# Mutating a minibinder against a PilT domain-containing protein

The target is a PilT domain-containing protein from Nostocales.

Target sequence: MNRYVIDATVAVKWFIPEINSEKAARLLDGNYELIAPDLLLPEFGNILWQKVQLGEITPETSRRIIYNFKTVMLQTYPSTLLLETAVEMANTLAQTVDECFYLALAFMEECQLVTADRKFYNALKISFFADNLLWVEDIANL

Starting binder sequence: MSEAERRRLGKNKARNVIYMALQWDGESDTSPYIAGLRELRAEDLRPVADFIELLGDEKLAEPAAEELEEAEGREEAAA

A model of the two together, with the target as the first chain:
């Protein structure tokens, strides 16, 4: 099954040119099932808000990005389904609970979380959950 | 069964044990968890036991360590 969990930082790369945007775009061009915890939405919104506050994009650009994001075939999962597992993972692995919501979904759905967070990736690549991670630059190898 | 298929099956069994541990309420009967541990070869059980140790609950960690030692002994004797 070609299924991947997407976090907000990877989703932003689809609409705002950043390092690895070309690689992240391959997930939209392939025949992949893209999934995420529903907390992706407030996180995505927060990133756009911060970029507007910093002057990196305009409010008009932010509205256009949100409109286009809604056209992406992305299935979200209720965070209530993930909460217990995510908190237990976060406590055990000493990682943030937000990242562990994504990891919990990847684990429970037996697929990989695409991550651009080097510290998170490095901490988890030596854990039991190493196979649930895909480093964003390795998308090119798909 | 090919070696790749055997490894996939072992990883799937290890995943199920980890899932049971992550869902455990701290009071429920651990017999299904222990039975799952006993199905694992040492190579799959080692990463499970390592994670369960980090989890920090002795009711889960002690059986995982014991079963790892048992599995290693069985495989050493068979080699």
């Amino acid at each position: 099954m070609n299924r991947y969990v997407i976090d907000a930082t990877v989703a932003v790369k689809w609409f705002i040119p950043e390092i690895n945007s070309e690689k992240a775009a391959r997930l939209l061009d392939g025949n992949y099932e893209l999934i995420a915890p529903d907390l992706l939405l407030p996180e995505f919104g927060n990133i756009l808000w911060q970029k507007v506050q910093l002057g990196e994009i305009t409010p008009e650009t932010s509205r256009r990005i949100i409109y286009n994001f809604k056209t992406v075939m992305l299935q979200t999962y209720p965070s209530t389904l993930l909460l217990e597992t995510a908190v237990e993972m976060a406590n055990t692995l000493a990682q943030t609970v937000d990242e562990c919501f994504y990891l919990a979904l990847a684990f429970m759905e037996e697929c990989q979380l695409v991550t651009a967070d080097r510290k998170f990736y490095n901490a988890l690549k030596i854990s039991f959950f190493a196979d649930n991670l895909l480093w964003v630059e390795d998308i090119a190898n798909l | 069964m090919s070696e790749a298929e055997r490894r996939r099956l072992g990883k799937n069994k290890a995943r199920n044990v980890i899932y049971m541990a992550l869902q455990w309420d701290g009071e429920s009967d651990t017999s299904p968890y222990i039975a799952g541990l006993r199905e694992l070869r040492a190579e799959d059980l080692r990463p499970v036991a390592d994670f369960i140790e980090l989890l920090g609950d002795e009711k889960l960690a002690e059986p995982a360590a014991e079963e790892l030692e048992e599995a290693e002994g069985r495989e050493e004797a068979a080699a």

All structures and outcomes here are computed predictions, with no binding measurements behind them.

## L22V

Problem: The starting binder is the first baseline. What happens when L22, in its first helix, becomes valine?

Solution: L22V is expected to hurt badly. L22 rests against the target's E88, M89 and F107, whereas the valine candidate cannot be placed reliably on the target. Valine is shorter and branches next to the backbone, so it probably lacks the reach to cover this largely nonpolar patch. The baseline keeps L22.

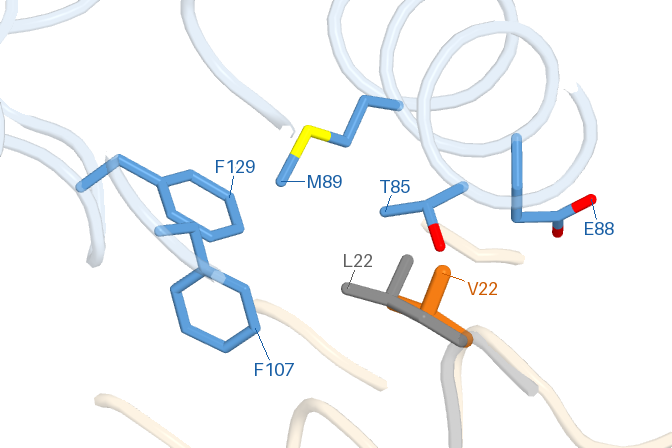
L22V is shown with the old side chain in gray, the new one in orange, and target residues including E88, M89 and F107 in blue. The close-ups each come from a single predicted structure, whose polar contacts are dashed; the text follows the consensus of the predictions, so the two can differ.

## F51N

Problem: How does the binder fare with asparagine in place of F51, in its third helix?

Solution: This mutation is expected to hurt severely, so F51 stays. Its ring lies against the target's T92, L93 and F129, and with asparagine no dependable complex emerges. A small polar amide is likely a poor substitute for a broad hydrophobic ring beside leucine and phenylalanine.

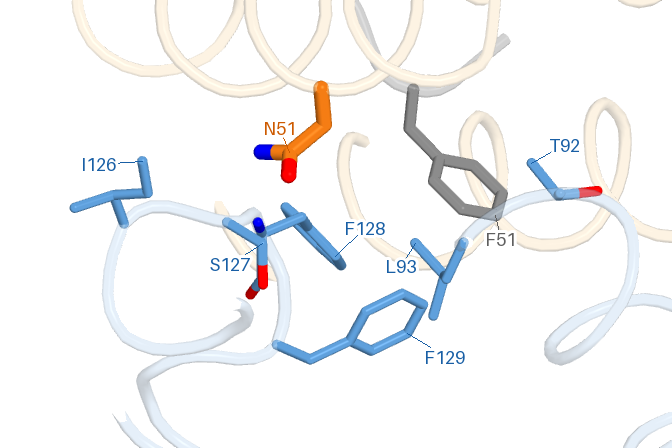
F51N is shown near target residues including T92, L93 and F129.

## L55M

Problem: One turn further along the binder's third helix, what does exchanging L55 for methionine do?

Solution: L55M is expected to help greatly, and this candidate becomes the baseline. Both side chains touch the target's E88 and T92, so the contacts alone do not explain the gain. The longer, unbranched methionine may settle more comfortably against them. The improvement comes despite the loss of a salt bridge between binder K11 and target D131.

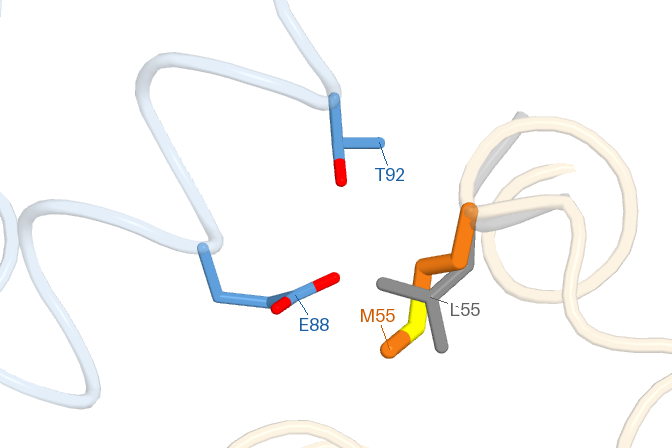
L55M appears beside the target's E88 and T92.

## L22A

Problem: With M55 in the binder, what follows from changing its first-helix L22 to alanine?

Solution: Alanine is expected to hurt a great deal, and leucine is retained. In this baseline, L22 meets the target's T85, E88, M89 and F107, while the candidate has no trustworthy bound arrangement. Together with L22V, this suggests that the position needs reach as well as nonpolar character.

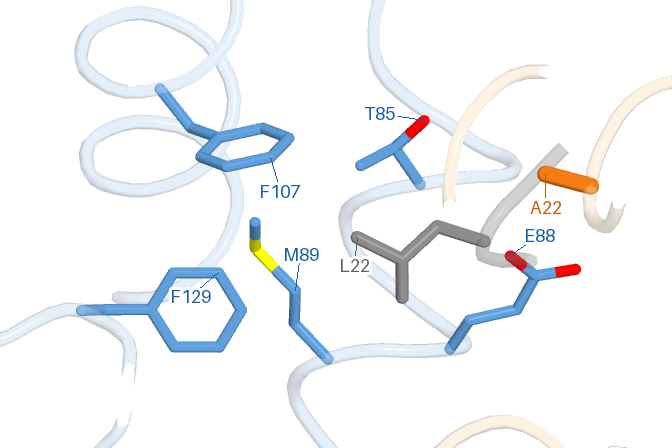
L22A is drawn with the target's T85, E88, M89, F107 and F129.

## R15I

Problem: What is the effect of replacing the charged R15, in the binder's first helix, with isoleucine?

Solution: R15I is expected to hurt heavily and is set aside. Arginine hydrogen-bonds to the backbone of the target's F107 and M108 and leans on its F107 and E110. An isoleucine side chain cannot make those bonds. The binder is modelled in a different placement, with I15 against the target's E88, M89, F107 and F129, which suggests that arginine helps fix how the binder sits.

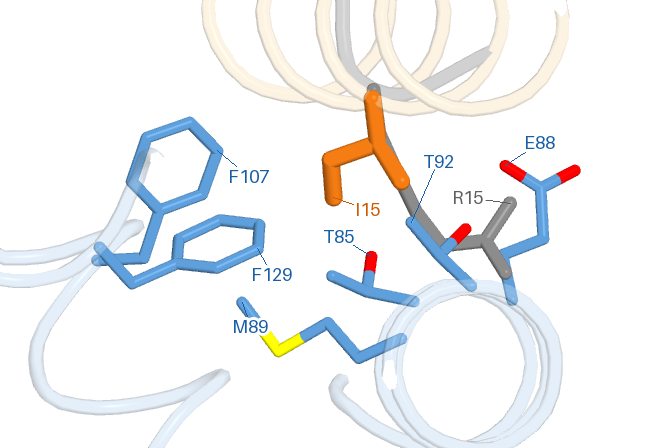
R15I is shown with the two binders overlaid near target residues including E88, M89, F107 and F129.

## R15V

Problem: How does valine do at the same binder position?

Solution: It too is expected to hurt badly, leaving R15 in the baseline. This time the prediction settles on no convincing placement. Like isoleucine, valine is short, branched and nonpolar, so both results fit a need for arginine's hydrogen bonds to the target backbone.

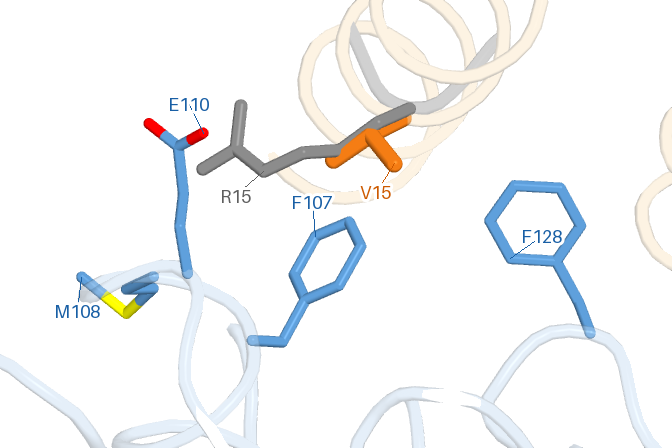
R15V is shown in an overlay with the target's F107, M108, E110 and F128.

## I18V

Problem: The mutation I18V removes one carbon from a side chain in the binder's first helix. What is the outcome?

Solution: The change is expected to help, and V18 joins M55 in the baseline. Valine keeps isoleucine's contacts with the target's F107, F128 and F129. Elsewhere, binder K11 regains its salt bridge to target D131, and binder F51 now reaches target F128. The smaller side chain may let the surfaces fit together better around these aromatic rings.

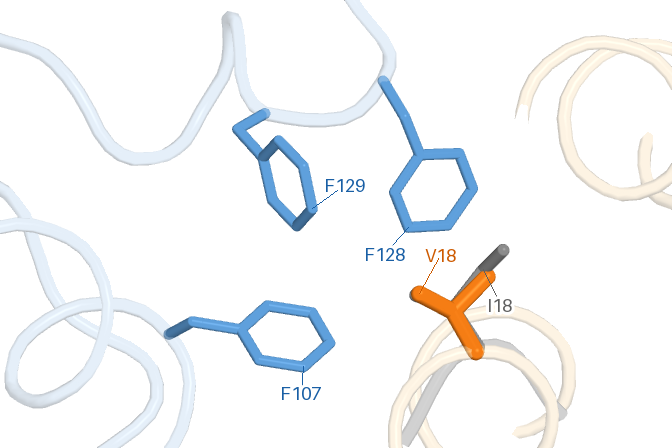
I18V appears among the target's F107, F128 and F129.

## P47Y

Problem: What happens when tyrosine replaces P47 in the binder's third helix?

Solution: Tyrosine is expected to hurt severely, so proline remains. Either residue contacts the target's F128, although the candidate loses the contact between binder L54 and target T92. Proline is compact and restricts the backbone, and a bulky aromatic replacement may alter how this helix meets the target.

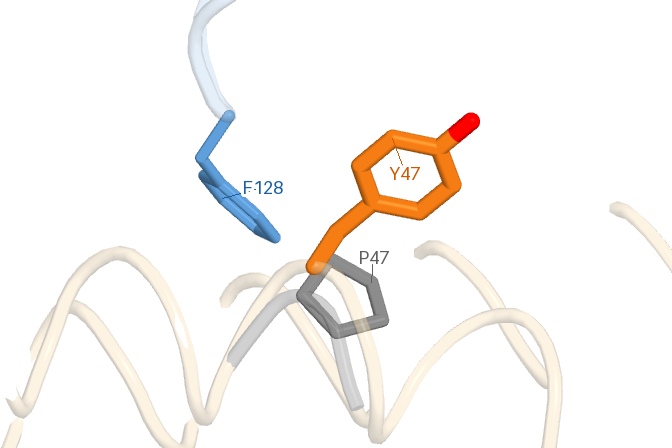
P47Y is shown next to the target's F128.

## V18A

Problem: Back in the binder's first helix, how does trimming V18 to alanine turn out?

Solution: V18A is expected to hurt, and valine is kept. Valine touches the target's F107, F128 and F129, but alanine reaches only F128. Binder L22 also loses touch with target T85. Although the step from isoleucine to valine is favorable, a lone methyl group apparently leaves too much of the aromatic cluster uncovered.

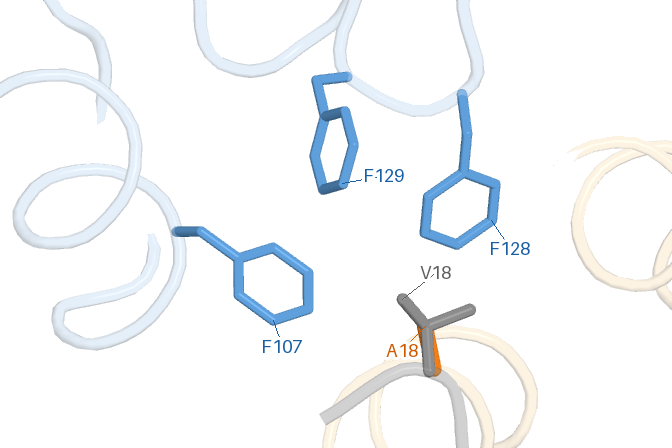
V18A is drawn with the target's F107, F128 and F129.

## V18W

Problem: What if the binder's V18 becomes tryptophan instead?

Solution: This mutation is expected to hurt greatly and is not carried forward. Valine nestles against the target's F107, F128 and F129, while the tryptophan candidate yields no reliable complex. Aromatic rings often pair well, but there is probably no room for one so large here. Among the residues tried, valine seems closest to the available space.

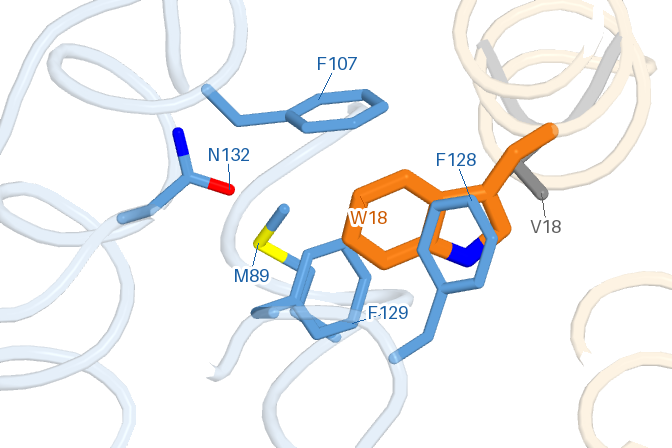
V18W is shown in an overlay with target residues including F107, F128 and F129.

## M55L

Problem: Now that the binder carries V18, what does returning its third-helix M55 to leucine do?

Solution: The reversal is expected to hurt a great deal, so M55 stays. Leucine still touches the target's E88 and T92, while binder L54 loses its contact with T92. Methionine is thus favored with either isoleucine or valine at binder position 18, perhaps because its flexibility allows a better fit to the same partners.

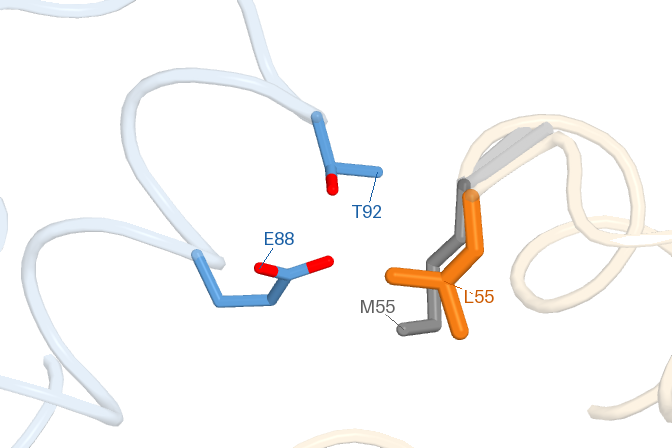
M55L appears beside the target's E88 and T92.

## P47F

Problem: How does the binder respond to phenylalanine in place of its third-helix P47?

Solution: P47F is expected to hurt heavily, and the baseline is unchanged. Proline sits against the target's F128, which the new ring only grazes. Binder Y19 also parts from target M108, and binder L54 from target T92. Since both aromatic replacements fare poorly, their bulk or the loss of proline's backbone constraint is a likelier cause than tyrosine's hydroxyl.

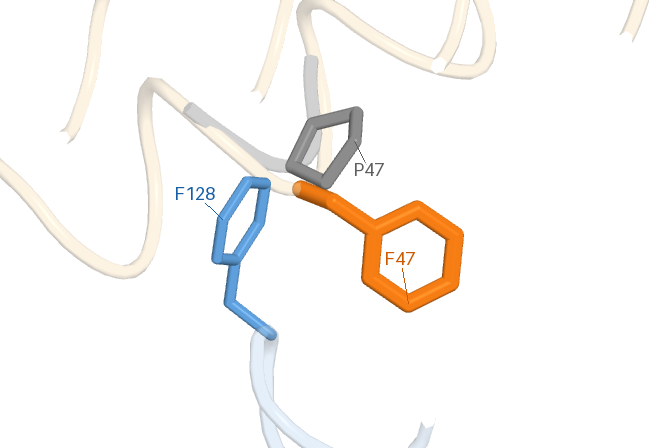
P47F is shown next to the target's F128.

## F51N alongside V18 and M55

Problem: What does the third-helix mutation F51N do in a binder that now has V18 and M55?

Solution: Once again it is expected to hurt severely, and F51 is retained. The ring here spans the target's T92, L93, F128 and F129, and with asparagine the binder's placement becomes uncertain. The gains at other positions apparently cannot make up for losing this hydrophobic contact.

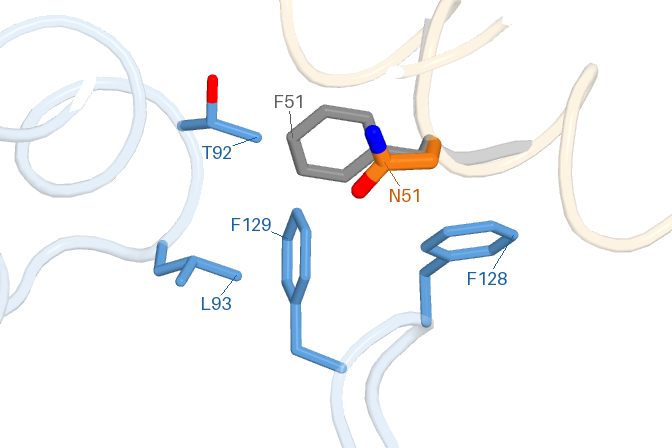
F51N is drawn with the target's T92, L93, F128 and F129.

## Q23L

Problem: What comes of swapping the polar Q23, in the binder's first helix, for leucine?

Solution: Q23L is expected to make little difference, so the baseline keeps glutamine. Its hydrogen bond to the target's T85 gives way to faint contact with target E84 and T85. That bond may add little because water can satisfy the same groups. Binder L54 also loses target T92, so that loss alone is unlikely to explain the results for P47Y, P47F and M55L.

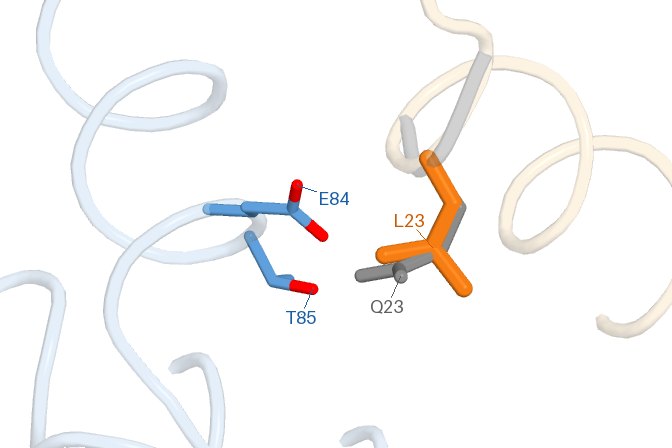
Q23L appears near the target's E84 and T85.

## Q23E

Problem: How does glutamate, similar in shape but negatively charged, compare with the binder's Q23?

Solution: It is expected neither to help nor to hurt appreciably, and Q23 remains. The hydrogen bond to target T85 disappears again, with glutamate only brushing the target's E84 and T85. Binder L22 loses its contact with T85 as well. The two candidates together suggest that little depends on this hydrogen bond.

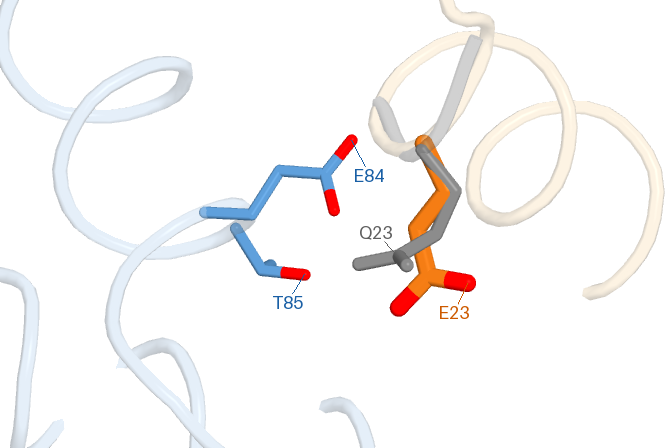
Q23E is shown with the target's E84 and T85.

## N12V

Problem: Earlier in the binder's first helix, what happens when N12 becomes valine?

Solution: N12V is expected to be roughly neutral and is not adopted. Asparagine only skims the target's E110, and valine makes no consistent contact with the target. The position appears to lie at the edge of the interface, with little to lose.

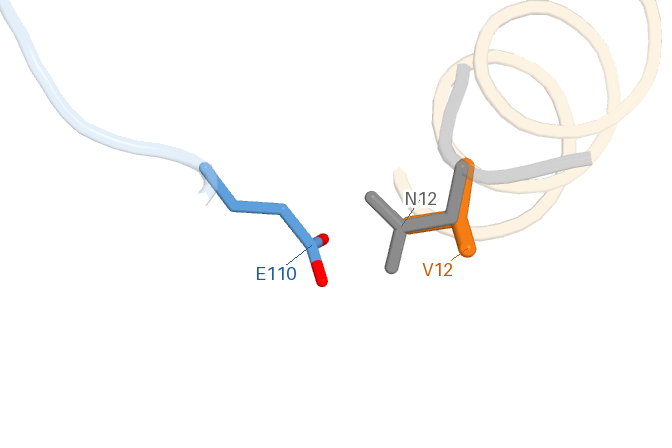
N12V is drawn near the target's E110.

## Y19L

Problem: What is the result of replacing the aromatic Y19, in the binder's first helix, with leucine?

Solution: Y19L is expected to help, and this candidate becomes the baseline. Tyrosine lies against the target's F107 and M108, whereas leucine touches only F107, so the contacts do not account for the gain. Leucine favors helices and may fit more easily beside that ring, though neither explanation is established.

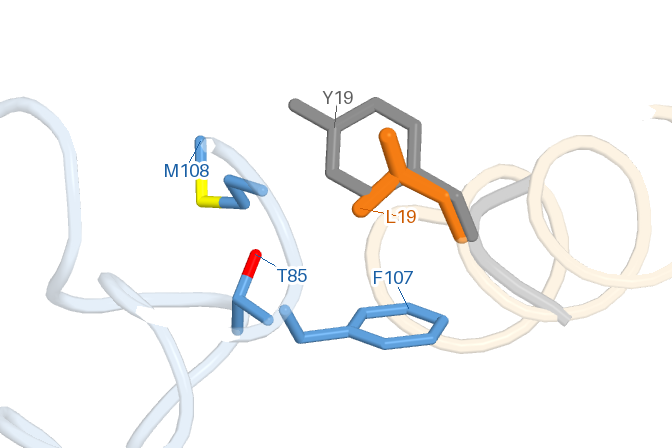
Y19L appears with the target's T85, F107 and M108.

## The resulting design

The best design overall carries I18V, Y19L and L55M. It is predicted to bind far better than the starting binder, and its interface is modelled with confidence.

Final binder sequence: MSEAERRRLGKNKARNVVLMALQWDGESDTSPYIAGLRELRAEDLRPVADFIELMGDEKLAEPAAEELEEAEGREEAAA

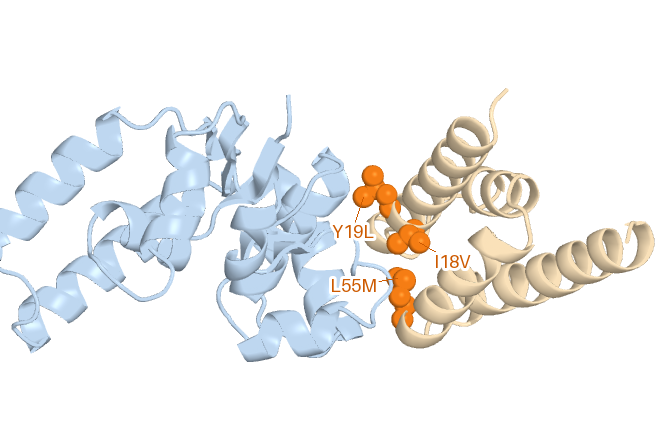
The whole complex shows the target in pale blue and the binder in pale orange, with the I18V, Y19L and L55M side chains as orange spheres.

## What this target wants from a binder

The predictions favor well-sized nonpolar side chains around the target's F107, F128 and F129 and along its helix bearing E88, M89, T92 and L93. On the binder's first helix, that means valine at 18 and leucine at 19 and 22. On its third helix, it means proline at 47, phenylalanine at 51 and methionine at 55.

Among polar binder residues, the predictions most clearly favor R15, which in the final model hydrogen-bonds to the target backbone at F107 and M108 and forms a salt bridge with target E110. Binder positions 12 and 23 tolerate the mutations tried.

The binder changes they argue against are shortening L22, putting alanine or tryptophan at 18, trading R15 for a branched nonpolar residue, placing an aromatic ring at 47, replacing F51 with a small polar residue, and using leucine at 55.